The target, a winged helix-turn-helix transcriptional regulator from an unclassified Mesorhizobium, poses a problem of mixed chemistry. Its site combines greasy side chains, charged and polar groups, and exposed backbone, and a binder must cover the first without leaving the others short of partners. The binder here is a nanobody, numbered sequentially along its chain rather than by an antibody scheme. Every structure is computed, and every effect on binding is judged from those models, not measured.

Target sequence: MLTLTLRRLERDGLVKRTAYPTIPLKVEYELTEMGHSLIQPLEALSSWGQQNRSAIEASRRDYDRDVAAGS

Starting nanobody: QVQLQESGGGLVQAGSSLRLACAATGSIFAVLRMGWYRQAPGKQRGMVAIIRYDGSTNYADSVKGRFTISRDNAKNTVYLQMNSLKPEDTATYYCHAVALTITGEELVQDDYWGQGTQVTVSS

The predicted pose of the binder on its target:
């Protein structure tokens, strides 16, 4: 539904990346203190998306039809 | 990538108690919200109880004072304690979660549903 780039989040100080020298390489991510504050906005966005699901799906169908016709 | 495993349903008499559990497993980075929804035959699925990442809760009016939602963050498990059960509580109860998972170099937010567990309350 929603996708965020981990490298951008790391650069912005919202996640911490830890790499362990194992075979295979183990990489772990955890939220920073500031990163925890991102959870509430994300939850709100998810709720908004569910409330508008029918309208969003209708818009996607119209867009996909128009792109296929004009390609 | 996330599976919800429900347990604790069954057939009980009115006035009895049941405790539902739902364990979230998979590549989970964080759980934003978990909760329980229910659906009786011929009706729409409705919220019963939710618990948010900050611990705040919300309940349907019909279950306030009788049901309690709680969470064990270490196990990514949510519980619904259902007391003073009534025949009108009869429904399929679905676990629901909104979670972040890691796929490659991305955090992905999506919602997940369990397969449901039947609760039947006889008079």
């Amino acid at each position: 539904m929603l996708t965020l780039t981990l490298r951008r989040l790391e650069r912005d100080g919202l996640v911490k990346r830890t790499a362990y020298p194992t075979i295979p390489l183990k990489v772990e991510y955890e939220l920073t203190e500031m990163g925890h504050s991102l959870i509430q906005p994300l939850e709100a966005l998810s709720s908004w998306g569910q409330q508008n699901r029918s309208a969003i799906e209708a818009s996607r169908r119209d867009y996909d039809r128009d792109v296929a016709a004009g390609s | 990538q996330v599976q919800l495993q429900e347990s604790g349903g069954g057939l009980v008499q009115a006035g009895s108690s049941l405790r539902l559990a739902c364990a979230a497993t998979g590549s989970i980075f964080a759980v934003l919200r978990m909760g329980w929804y229910r659906q009786a035959p011929g009706k729409q699925r409705g919220m019963v109880a939710i618990i948010r990442y900050d611990g705040s809760t919300n309940y349907a009016d019909s279950v306030k004072g009788r049901f309690t939602i709680s969470r064990d963050n270490a196990k990514n498990t949510v519980y619904l304690q259902m007391n003073s059960l009534k025949p009108e509580d009869t429904a399929t109860y679905y676990c629901h979660a909104v979670a972040l998972t890691i796929t490659g170099e991305e955090l992905v937010q999506d919602d997940y549903w369990g397969q449901g567990t039947q609760v039947t309350v006889s008079s």

Each mutant carries swaps in the nanobody and is compared with the template, the best design so far.

What does Y53R/L100F do? In the nanobody, Tyr53 of CDR2 rests on the target's Ile39, and Leu100 of CDR3 on its Leu42.

Prediction: Binding is weaker, and the model finds no convincing pose. A charge beside Ile39 or a bulky ring beside Leu42 could disturb these nonpolar contacts, but the two effects cannot be separated.

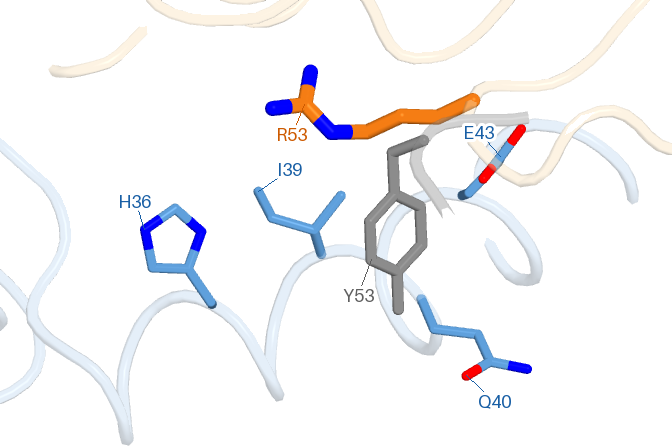
Y53R beside target Ile39 and Gln40, with the old side chain gray, the new one orange and target residues blue. Throughout, dashed lines are the polar contacts of just the one model drawn; the description keeps to bonds found in a majority of the models.

How does L32M/L100K fare? Leu32, in CDR1, lies against the target's Ile39, Leu42 and Glu43, sharing Leu42 with the nanobody's Leu100.

Prediction: Computed affinity falls sharply, with no reliable placement of the binder. Methionine is still nonpolar, so the lysine charge near a greasy helix face is the likelier, though unproven, cause.

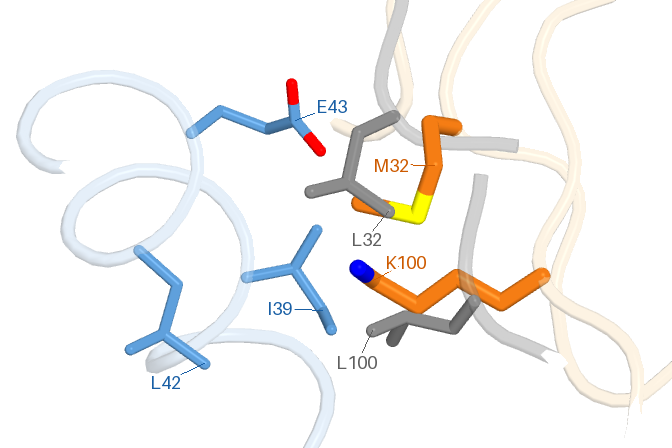
L32M/L100K with target Ile39, Leu42 and Glu43.

What about R52N/E105K? Arg52 of CDR2 forms a salt bridge with the target's Glu43. Glu105 of CDR3 forms one with target Arg7, and hydrogen-bonds to target Tyr29 and the Leu6 backbone.

Prediction: These swaps are expected to reduce affinity, and the pose is uncertain. Neither new residue can keep its salt bridge, and lysine may repel the target's Arg7.

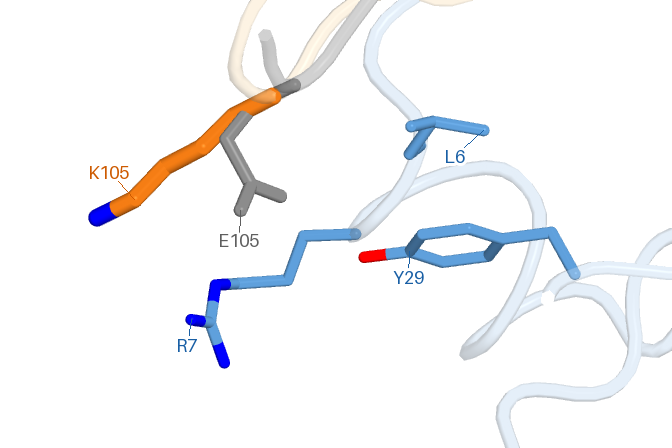
E105K with target Leu6, Arg7 and Tyr29.

What follows from L107W/Q109Y, both in CDR3? Leu107 pairs its backbone with the target's Leu4 and touches its Leu6 and Leu9. Gln109 pairs likewise with target Leu2 and also reaches Leu42.

Prediction: A large predicted loss, with no trustworthy complex. Large rings may crowd the stretch where the two backbones run together.

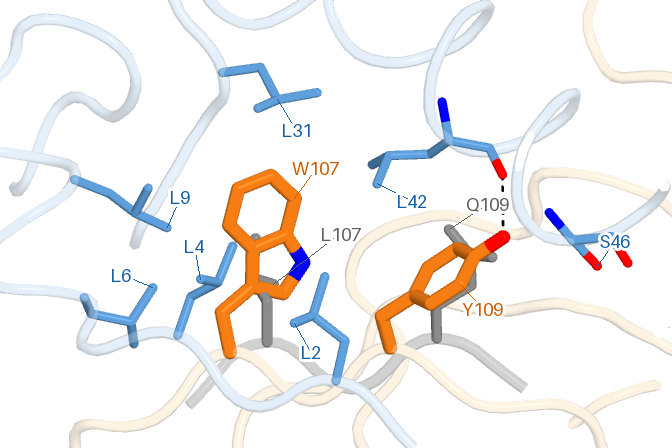
L107W/Q109Y with target Leu2, Leu4, Leu6, Leu9 and Leu42.

How does L32N/D110Q compare? Leu32 sits on the target helix around Ile39, while Asp110 of CDR3 touches the target's Met1.

Prediction: Modelled binding is essentially unchanged. Asn32 stays against target Ile39 and Glu43 and hydrogen-bonds to the Ile39 backbone, while Gln110 still meets Met1. New polar contacts, including one from the nanobody's Asp54 to target Gln40, may offset lost packing on Leu42. The template stays.

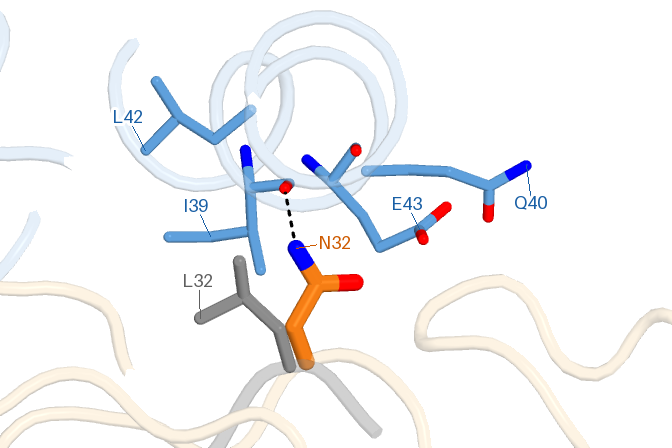
L32N with target Ile39, Leu42 and Glu43.

And L32I/L107Y? One swap shifts the branch point of a leucine on the target helix; the other puts a phenol where Leu107 meets the target's Leu6 and Leu9.

Prediction: Predicted binding is much weaker, and no dependable pose emerges. Since position 32 has accepted asparagine, suspicion falls more on the ring at 107.

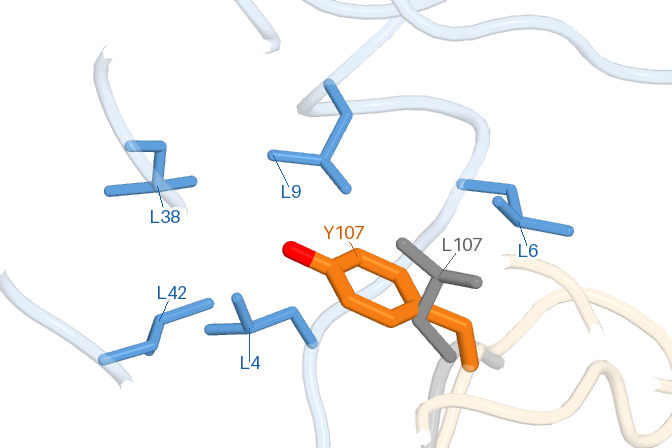
L107Y with target Leu4, Leu6 and Leu9.

What happens with R52H/E106F? Arg52 is paired with the target's Glu43, and Glu106 of CDR3 leans on its Thr3.

Prediction: Expected affinity holds about level, so the template is retained. His52 hydrogen-bonds to target Glu43 in place of the salt bridge, and Phe106 still covers Thr3. A full positive charge at 52 therefore seems dispensable.

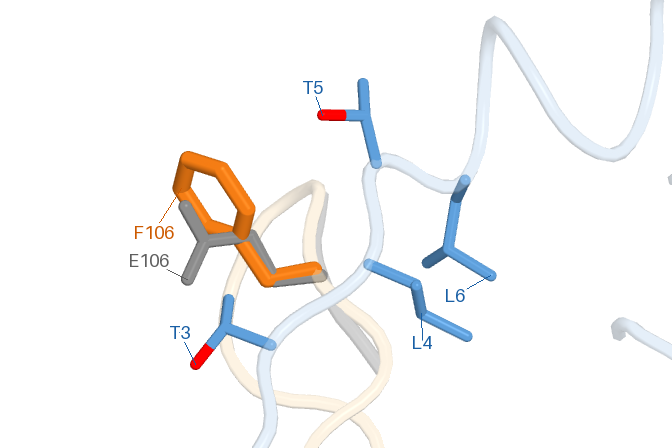
E106F with target Thr3, Leu4 and Thr5.

What comes of T103R/Q109E? Thr103 of CDR3 has no lasting target contact. Gln109 touches the target's Leu2 and Leu42 and hydrogen-bonds to the backbone of each.

Prediction: Predicted binding is improved, and this mutant becomes the template. Glu109 keeps the backbone pairing and adds hydrogen bonds to the target's Leu2 backbone and Ser46, although the nanobody's Leu32 and Leu100 lose packing on the helix. Arg103 finds no steady partner. The carboxylate, a good hydrogen-bond acceptor, is the plausible cause, but it is not tested alone.

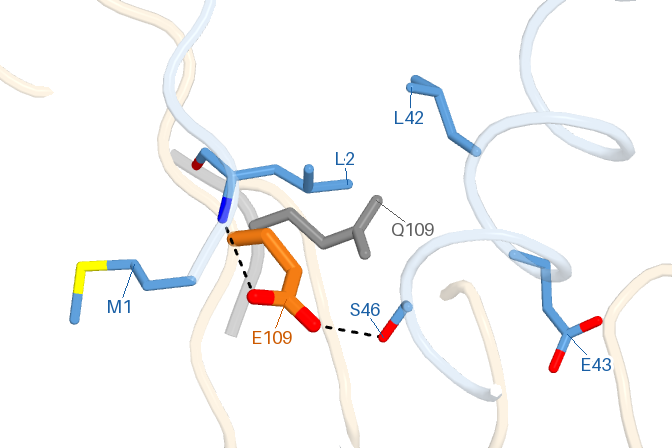
Q109E with target Met1, Leu2, Leu42 and Ser46.

What is the effect of R33S/D110S? In this template, Arg33 of CDR1 makes a salt bridge with the target's Glu43 and hydrogen-bonds to its Ser46, Ser47 and Gln50. Asp110 only grazes target Met1.

Prediction: Computed affinity falls. Neither serine holds on to the target, and renewed packing by the nanobody's Leu32 does not compensate. Serine is probably too short to replace the arginine's polar network.

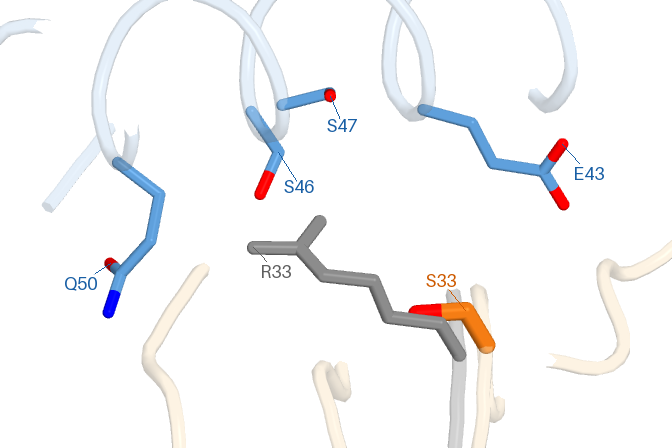
R33S with target Glu43, Ser46, Ser47 and Gln50.

How does R33K/E109P behave? Lysine keeps the charge that Arg33 offers the target's Glu43, and proline replaces the glutamate bonded to its Leu2 and Ser46.

Prediction: The pair is expected to reduce affinity greatly, and the binder has no settled pose. Proline lacks the backbone NH used in strand pairing, and lysine cannot spread hydrogen bonds as arginine does. Either could matter.

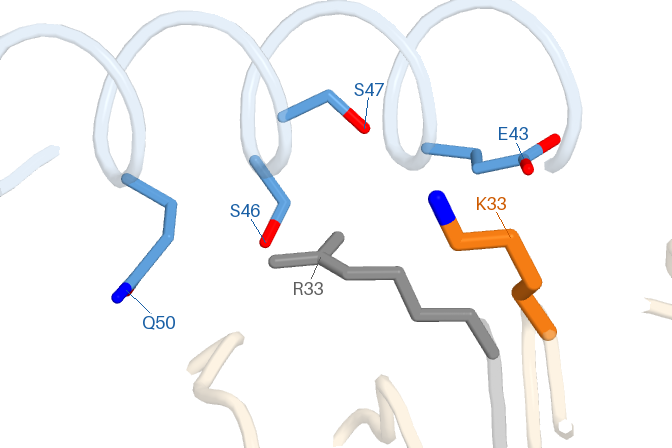
R33K with target Glu43, Ser46, Ser47 and Gln50.

What does E109F do by itself? Glu109 pairs with the target's Leu2 backbone and hydrogen-bonds to its Ser46.

Prediction: A predicted loss. Phe109 keeps the backbone pairing and nestles against target Leu2, Leu42, Leu45 and Ser46. However, the glutamate's other hydrogen bonds vanish, and the nanobody's Arg33 loses its bonds to target Glu43 and Gln50. Added nonpolar contact apparently does not repay that polar cost.

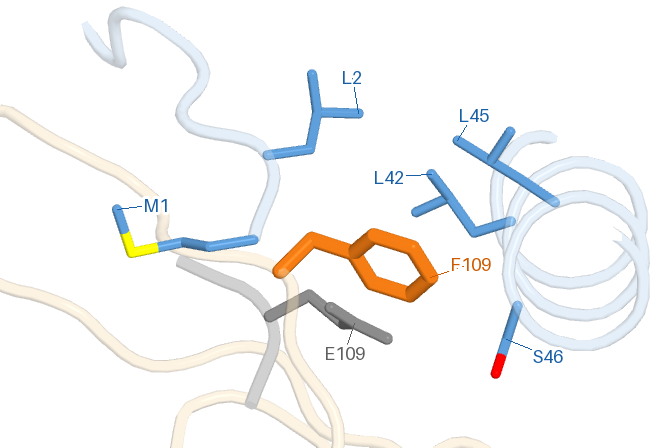
E109F with target Leu2, Leu42, Leu45 and Ser46.

What about D54G alone? Asp54, in CDR2, touches the target's Gln40 and hydrogen-bonds to it.

Prediction: Predicted affinity rises, and the swap is carried forward. Gly54 has no steady target contact, so the contacts do not explain the gain. Glycine may ease the loop's turn, or remove an acid unwelcome near the target's Glu43.

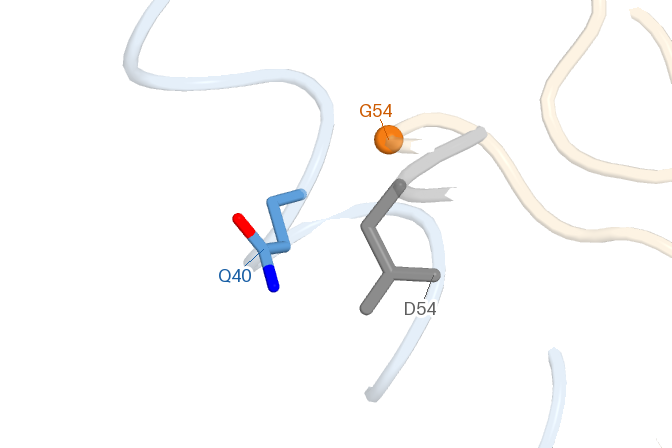
D54G with target Gln40.

Where does I102L/L107F lead? Ile102 of CDR3 lies against the target's Leu6 and Tyr29, and Leu107 against its Leu6 and Leu9.

Prediction: Modelled binding is greatly reduced. Phe107 extends its contacts to target Leu4 and Thr5, but Leu102 leaves Tyr29. The nanobody's Phe29 also loses target Tyr29 and Glu30, and its Glu109 loses the backbone pairing with Leu2. The changed shapes may lever neighbouring contacts apart.

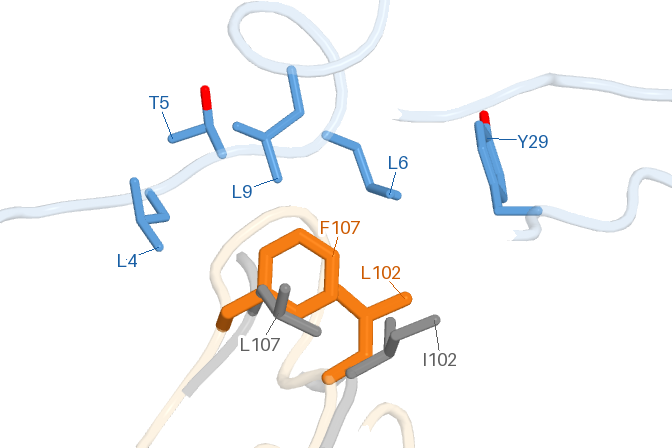
I102L/L107F with target Leu4, Leu6, Leu9 and Tyr29.

How do Y53R/I102L act together? Tyr53 now covers the target's Ile39 and Gln40, while Ile102 touches its Leu6 and Tyr29.

Prediction: Computed affinity falls steeply. Arg53 keeps only target Ile39, and Leu102 retains both partners, so the contacts hardly account for so large a drop. Each swap has appeared in another weakened mutant, but neither is isolated.

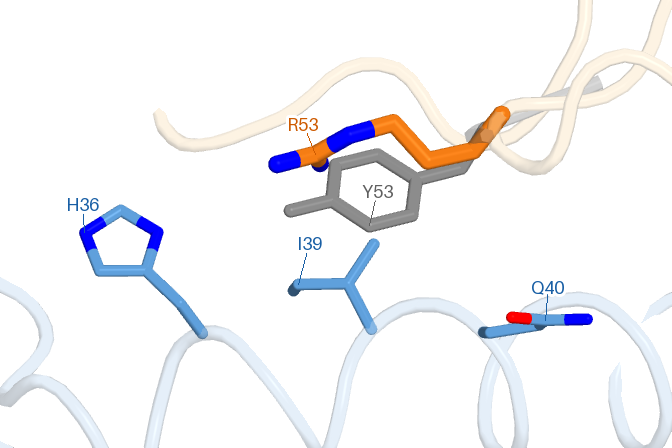
Y53R with target His36, Ile39 and Gln40.

What results from T101I/E106D, both in CDR3? Thr101 makes no regular contact with the target, and Glu106 rests on its Thr3.

Prediction: Predicted binding is stronger, and both swaps join the template. Ile101 remains without a steady partner and Asp106 still touches target Thr3, so no new contact explains the result. One or both may help the loop hold its bound shape.

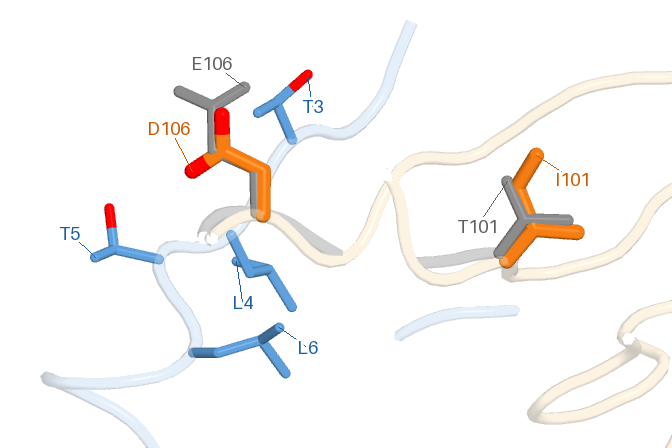
T101I/E106D with target Thr3, Leu4, Thr5 and Leu6.

What does R33N/L100Q bring? Arg33 bonds to the target's Glu43, Ser46, Ser47 and Gln50, whereas Leu100 now only brushes its Ile39 and Leu42.

Prediction: Predicted binding is far weaker, with no credible pose. Asparagine lacks arginine's reach and charge, a likely cause, although Gln100 may contribute.

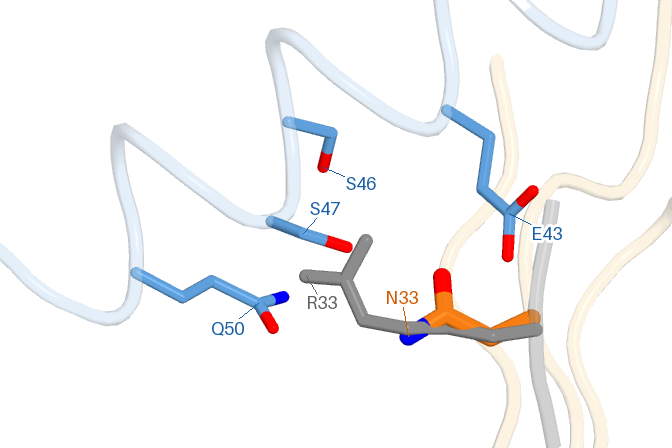
R33N with target Glu43, Ser46, Ser47 and Gln50.

The best design overall carries D54G/T101I/T103R/E106D/Q109E. Its predicted binding is much stronger than that of the starting nanobody, and its modelled interface is moderately confident.

Final nanobody: QVQLQESGGGLVQAGSSLRLACAATGSIFAVLRMGWYRQAPGKQRGMVAIIRYGGSTNYADSVKGRFTISRDNAKNTVYLQMNSLKPEDTATYYCHAVALIIRGEDLVEDDYWGQGTQVTVSS

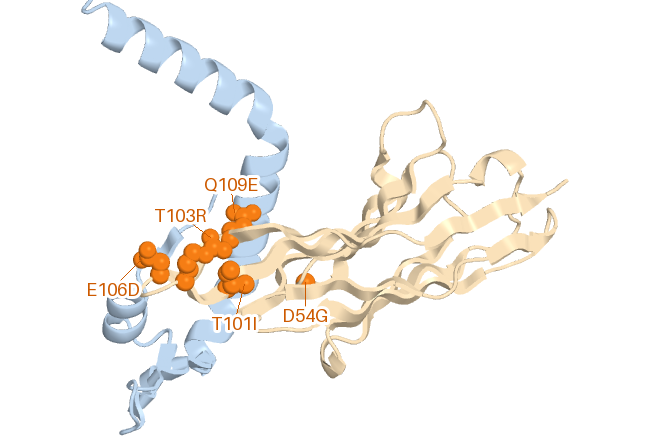
The whole final complex, with the target pale blue, the binder pale orange and side chains that differ from the start as orange spheres.

What does this target want from a binder? The predictions favor a CDR3 that pairs, through positions 105, 107 and 109, with the backbone of the target's Leu6, Leu4 and Leu2. They favor leucine at 107, against target Leu6 and Leu9, and glutamate at 109, bonding to Ser46 and the start of the target chain. On the helix, they favor arginine at 33 and a hydrogen-bond donor at 52, both facing target Glu43.

Nonpolar cover comes from the nanobody's Phe29 and Ile102 around target Tyr29, and from its Tyr53 on Ile39. Glycine is preferred to aspartate at 54, while 32, 106 and 110 appear more tolerant.

The models argue against phenylalanine at 109. With less certainty, because those swaps come in pairs, they also argue against rings at 107, proline at 109, lysine at 105, and replacing Arg33, Tyr53, Leu100 or Ile102. Keeping the backbone pairing and the polar network intact appears to matter more than adding nonpolar bulk.